Mutating a minibinder against peptidyl-tRNA hydrolase

Target, peptidyl-tRNA hydrolase: MATKKIVQYVAIRKDLSSSLNWPAGAIIAQACHACTAVIVSYRDDPYSVEYTRELDRMHKVVVEVASEEALTKLSEKLAENKMDYKLWIEQPENYPTCLATKPYPRDEISKFFKKFKLYQ

Starting binder, 66 residues: GLEEEMVAAAREAMAEAKGDHQEFVERFWRKMGDLYGVSPEEFRERTNSDPVALAHLRAAMHRVRQ

Predicted starting complex, target first:
């Protein structure tokens, strides 16, 4: 019986630090917001149930995207393919900063993130 | 102008909020609403629906986060 690894992908705008000079804590909070929102929103989904069955073994892949435009394009691609995610809109700027997917088998979700490098 | 007013309000709100981001956002909109004689919610909604005002807000926040 094959066991599929359930993962969550998180994409964070790199320009928050590189161009907009956001401190690390503010950027980390964006990811926390997106992850909390998506897991609560999809709490009854079988992938979310499986993902959270063993709370000490949850796996996330955190990637960087270059800009607001790149993040928006990623969200549109996910939506076109019926993938579930949360796009976090930060205030007062009212722009997207971070995106987190619902938990998925890696082979179902990883293809949408292949071109992005891990967040440094 | 509007951008300079936003910078001043944001700096005051940030100092008053002492690291609490939600408090900062609430104080910022309150200060702007007070300055323009409208509710914080009305000012925020007008700003978000006006591309020029939103651009000034984003520029102001960039300057304040420096």
């Amino acid at each position: 019986m094959a066991t599929k690894k359930i993962v969550q992908y998180v994409a964070i705008r790199k320009d928050l630090s590189s161009s907009l000079n956001w401190p690390a804590g503010a950027i980390i909070a964006q990811a926390c917001h997106a992850c909390t929102a998506v897991i609560v929103s999809y709490r009854d989904d079988p992938y979310s149930v499986e993902y959270t069955r063993e709370l000490d073994r949850m796996h996330k892949v955190v990637v960087e995207v270059a800009s607001e435009e790149a993040l928006t394009k990623l969200s549109e691609k996910l939506a076109e393919n019926k993938m579930d995610y949360k796009l976090w809109i930060e205030q007062p700027e009212n722009y997207p900063t971070c995106l987190a997917t619902k938990p998925y088998p890696r082979d179902e979700i990883s293809k949408f993130f292949k071109k992005f490098k891990l967040y440094q | 102008g509007l951008e300079e007013e936003m910078v001043a309000a944001a700096r005051e709100a940030m100092a008053e909020a002492k690291g609490d981001h939600q408090e900062f956002v609430e104080r910022f909109w309150r200060k702007m609403g007070d300055l323009y004689g409208v509710s914080p919610e009305e000012f925020r909604e007008r700003t978000n629906s006006d591309p020029v005002a939103l651009a000034h807000l984003r520029a102001a926040m960039h300057r304040v986060r420096q």

The site centred on the target's Q91-P92-E93 loop and its flanking strand residues E90, N94 and Y95. Binder residues F24, F28 and W29 of helix 2, with L57 and M61 of helix 4, formed a hydrophobic pocket around target P92, while polar side chains met the nearby glutamates and backbone. All structures were computed, and each effect reflects a model's rating of the predicted interface, not a measurement.

Mutant 1 combined W29->L, N48->E and L57->M, and computed binding went down sharply. Binder W29 and L57 had rested against target P92, and N48, on helix 3, against target N94. The mutant could not be placed reliably. Reshaping the proline pocket or adding a negative charge near an acidic loop could each have hurt, but the effects were not separable.

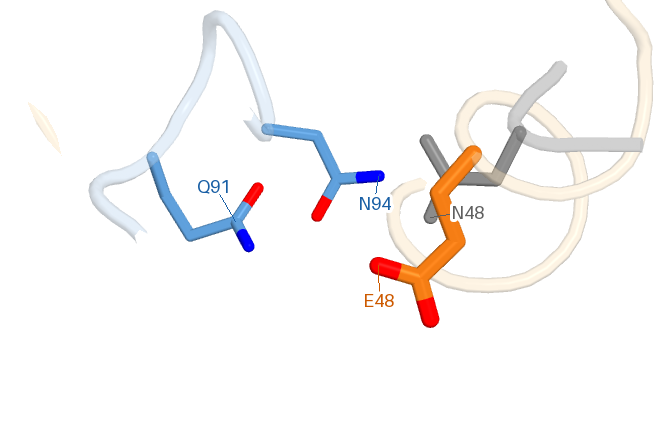
Binder N48->E near target Q91 and N94, with the old side chain gray, the new one orange and target residues blue. Throughout, dashed lines are the polar contacts of just the one model drawn; the text counts only contacts that most of the models share.

Mutant 2, with L54->S, R58->M and R65->F on helix 4, came out far behind the parent sequence in the prediction. Binder R58 had formed a salt bridge with target E68, hydrogen-bonded to the backbone of target E93 and N94, and lain against E93 and Y95. Binder R65 had paired with target E93 and touched target W22, while L54 only grazed the site. No dependable pose emerged, plausibly because both salt bridges were removed.

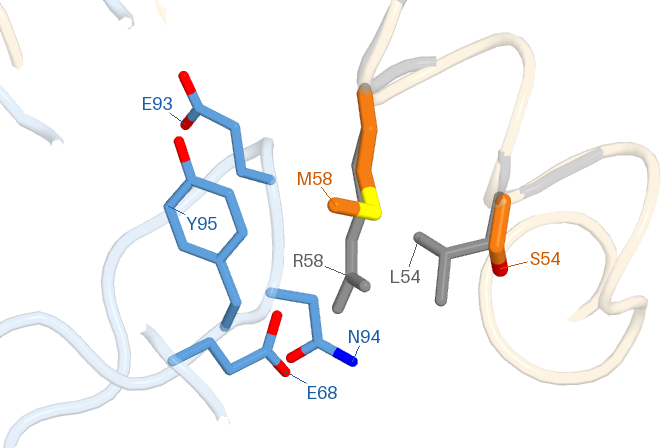
Binder R58->M and L54->S, laid onto the parent pose, with target E68, E93, N94 and Y95.

Mutant 3 carried N48->Y, R58->K and M61->H and gave a large predicted loss. Its binding mode was uncertain. Lysine kept the charge facing target E68 but changed the hydrogen-bonding group, histidine made the contact with target P92 and E93 more polar, and tyrosine added bulk beside target N94. Any of these might have contributed.

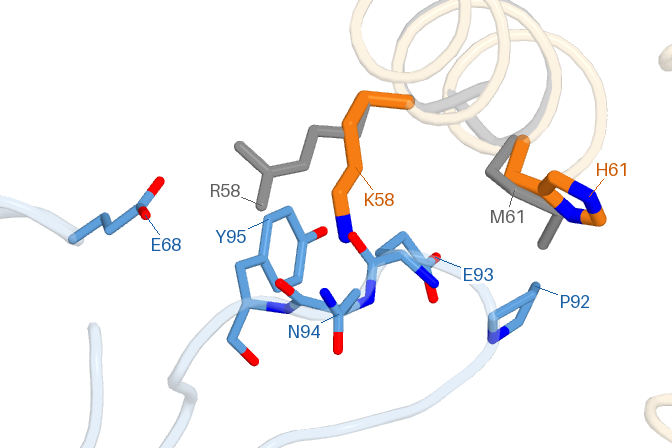
Binder R58->K and M61->H, laid onto the parent pose, with target E68 and P92 through Y95.

Mutant 4, Q66->S, left computed binding essentially unchanged. The binder's C-terminal glutamine had no persistent contact, and serine only brushed target N21, suggesting that this position contributed little. The mutation was not kept.

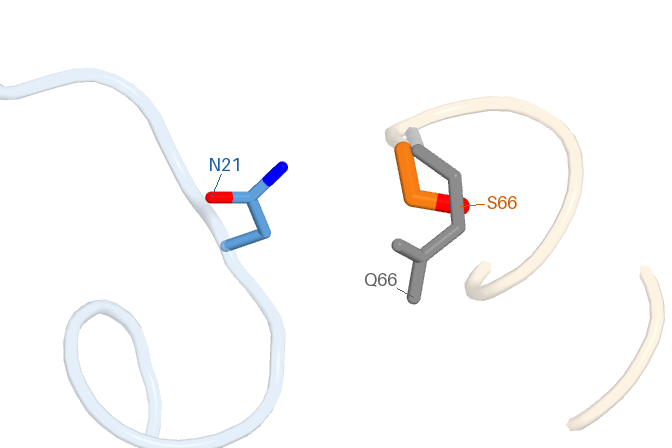
Binder Q66->S near target N21.

In mutant 5, R58->Y sent computed binding steeply down. Tyrosine could not replace the salt bridge to target E68, and its rigid ring probably could not follow arginine's path to the loop backbone. The model found no convincing placement for the binder.

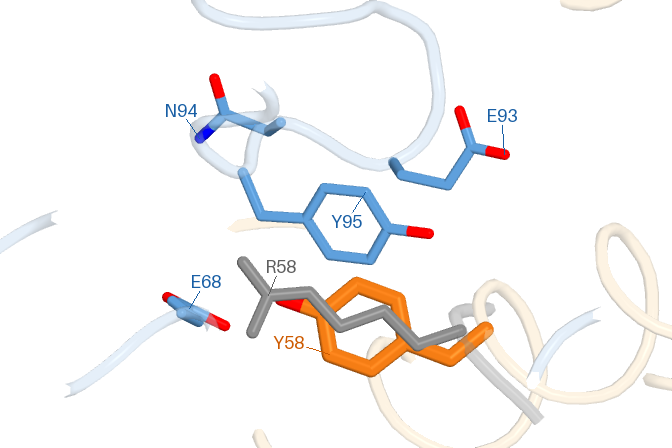
Binder R58->Y with target E68, E93, N94 and Y95.

Mutant 6, R58->I, fell far behind in the prediction, with no trustworthy pose. Isoleucine is short, branched and nonpolar, so its side chain had nothing to offer target E68 or the backbone of E93 and N94. Hydrophobic packing alone seemed insufficient here.

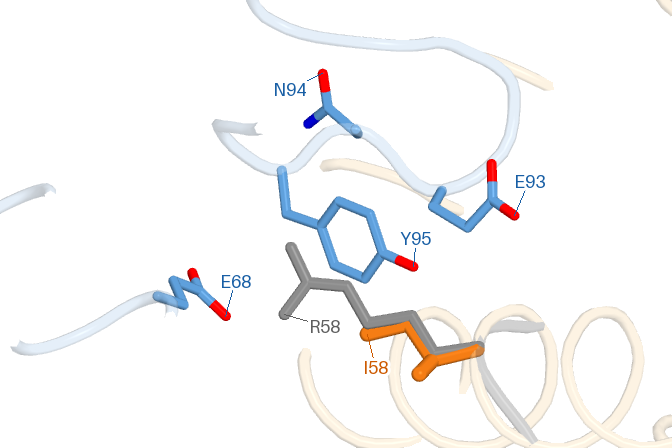
Binder R58->I, laid onto the parent pose, with target E68, E93, N94 and Y95.

Mutant 7 joined H21->S, K31->R and N48->R, and the predicted loss was large. Binder H21, on helix 2, had hydrogen-bonded to target E90 and the backbone of Q91, a span that serine was probably too short to cover. Binder K31 had no lasting contact, and N48 had touched target N94. With the complex unresolved, no single mutation could be blamed.

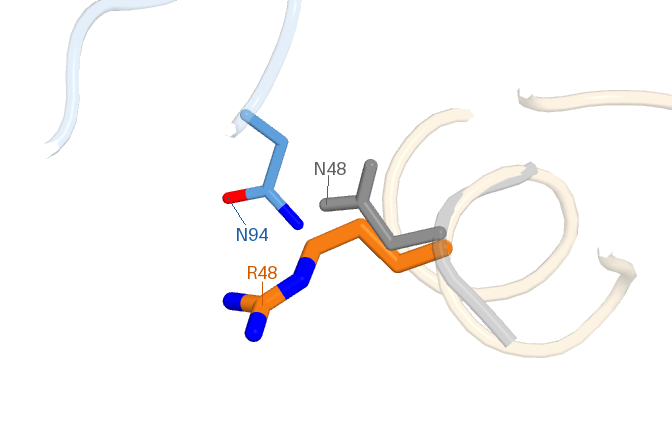
Binder N48->R, laid onto the parent pose, beside target N94.

With N48->S alone, in mutant 8, computed binding went down. Asparagine had sat against target N94, whereas the smaller serine hardly reached it, which suggested that this packing was useful. A new hydrogen bond from binder Q66 to target N21 did not make up the difference.

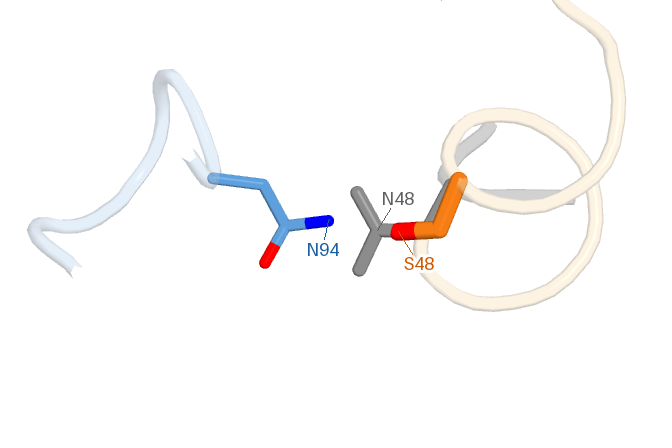
Binder N48->S beside target N94.

Mutant 9, R58->P, brought a heavy predicted loss and could not be positioned with confidence. Proline removed the side chain that had linked target E68 to the loop backbone, and it may also have distorted binder helix 4.

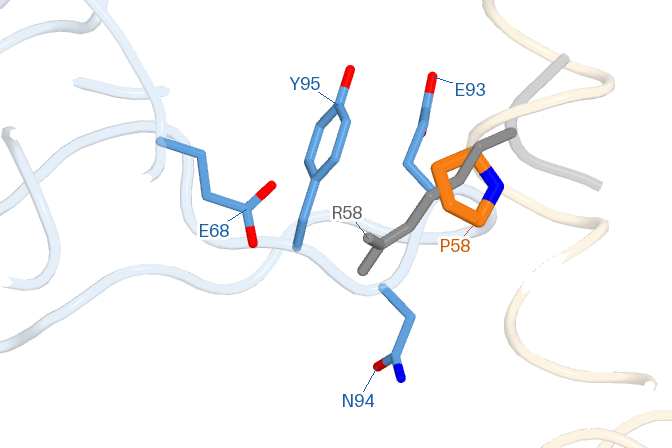
Binder R58->P with target E68, E93, N94 and Y95.

Mutant 10 had R58->K alone and came out far behind in the prediction, again without a settled pose. Positive charge was therefore not enough. Arginine's flat guanidinium can donate hydrogen bonds in several directions, and the likeliest reading of all the substitutions here was that none could engage target E68 and the E93 and N94 backbone together.

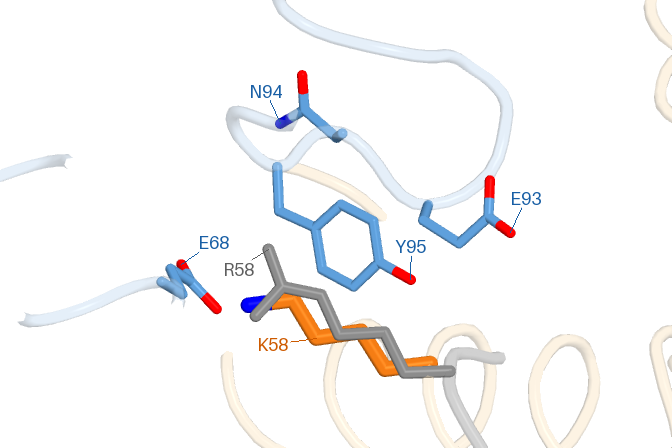
Binder R58->K with target E68, E93, N94 and Y95.

In mutant 11, H62->K, computed binding went up. Both histidine and lysine at this helix 4 position leaned on target L20. Lysine's flexible aliphatic stem may have fitted the leucine better, or its charge may have suited the acidic site, but the contacts showed no clear cause. This mutant became the parent sequence.

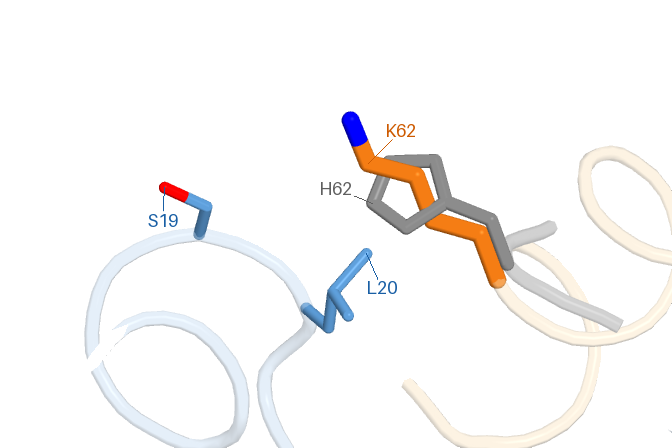
Binder H62->K beside target S19 and L20.

Mutant 12 added A10->G, E41->A and R44->Q and came out ahead in the prediction. None of the replaced residues had held a steady target contact, nor did the new G10 on helix 1 or A41 on helix 3. Binder Q44, also on helix 3, now hydrogen-bonded to target Q91, a role suited to its amide, and binder H21 gained packing against target W22, A26 and E90. These contacts may explain the gain, though no mutation was tested separately. All three joined K62 in the parent sequence.

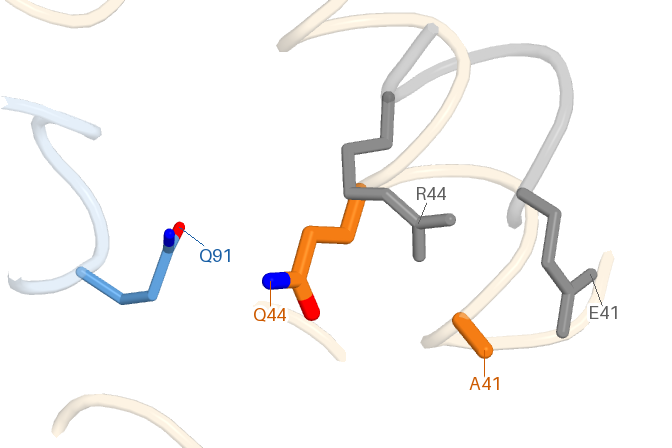
Binder R44->Q and E41->A with target Q91.

Mutant 13, with V25->M, L54->A and L57->N, showed a large predicted loss against the new parent sequence. Binder V25 had contacted target Q91, L57 had covered target P92 and E93, and L54 had skimmed target E93 and N94. A polar asparagine in the proline pocket was a plausible cause, but the mutations came together and yielded no reliable pose.

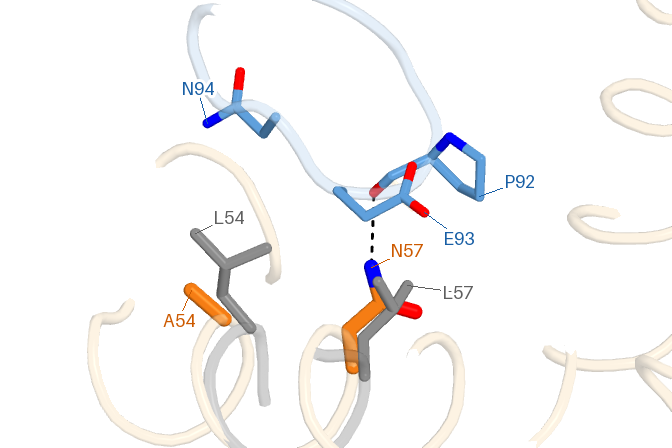
Binder L57->N and L54->A with target P92, E93 and N94.

Mutant 14, L54->R, drove computed binding far down. Leucine had lightly touched target E93 and N94, while arginine only grazed E93 and formed no salt bridge. Elsewhere, binder H21 lost its packing against target W22, A26 and E90. The longer side chain may have shifted the binder, so a marginal contact did not mean a freely changeable position.

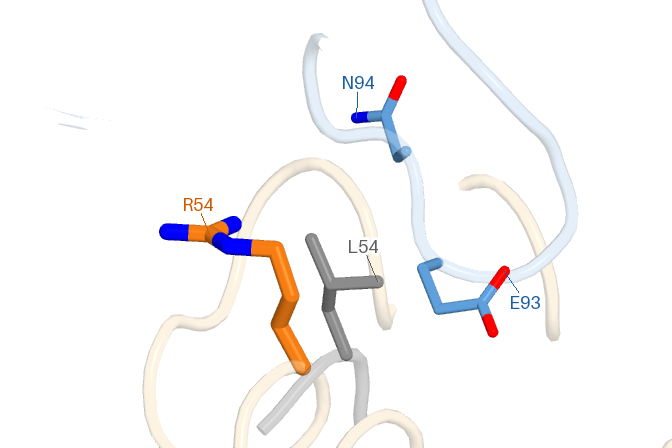
Binder L54->R near target E93 and N94.

Mutant 15, K18->D, came out behind the parent sequence in the prediction. Neither residue in this binder loop made a stable target contact, yet nearby H21 again lost its packing against target W22, A26 and E90. The charge reversal may have acted indirectly, by altering the loop leading into helix 2.

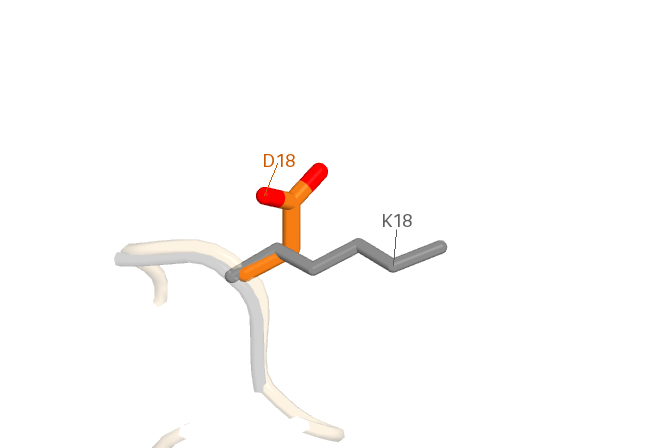
Binder K18->D, with the parent laid onto the new pose and no target residue close enough to draw.

Mutant 16 combined Q22->K, F24->L and F28->W on helix 2, and computed binding dropped steeply. Binder Q22 had only just reached target E90, but both phenylalanines had pressed against target P92. Removing one ring and enlarging the other probably spoiled the pocket, although the pose was too uncertain to confirm this or to exclude an effect of K22.

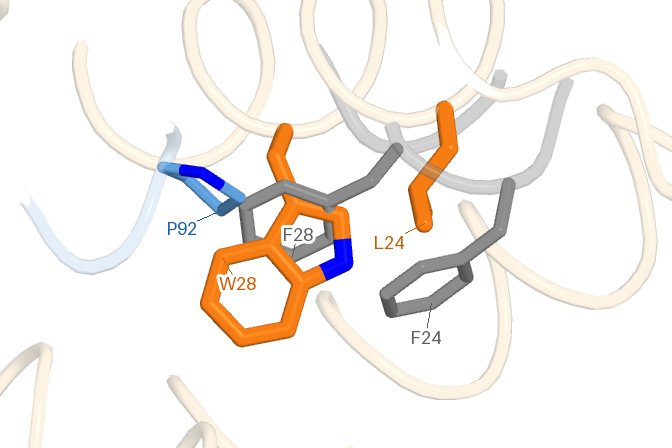
Binder F28->W and F24->L around target P92.

The best design was mutant 12, carrying A10->G, E41->A, R44->Q and H62->K. It came out far ahead of the start in the prediction, with a confidently modelled interface.

Final binder: GLEEEMVAAGREAMAEAKGDHQEFVERFWRKMGDLYGVSPAEFQERTNSDPVALAHLRAAMKRVRQ

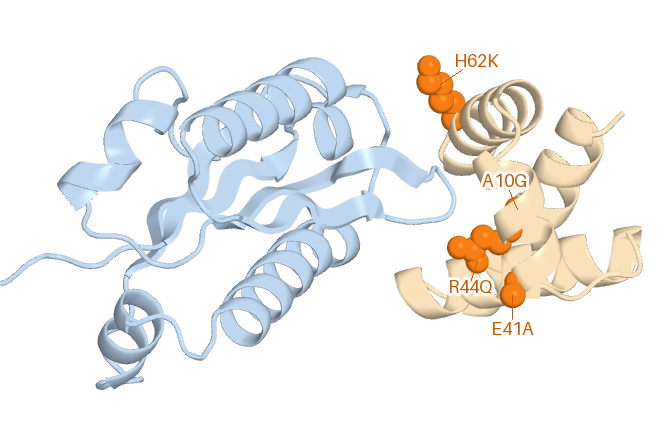
The whole final complex, with the target pale blue, the binder pale orange and side chains that differ from the start as orange spheres.

Overall, the predictions favored a binder that cupped target P92 with aromatic and aliphatic side chains (F24, F28, W29, L57 and M61), although the pocket was only mutated in combinations. The clearest requirement was arginine at binder position 58, bridging target E68 and the backbone of E93 and N94. Around this core, the favored design set binder H21 against target E90 and Q91, binder V25 and Q44 against target Q91, and binder R65 against target W22 and E93. Asparagine was preferred to serine at binder position 48, beside target N94, and lysine to histidine at 62, beside target L20. The predictions argued against replacing binder R58, even with lysine, against remodelling the proline pocket, and against arginine at binder position 54 or aspartate at 18.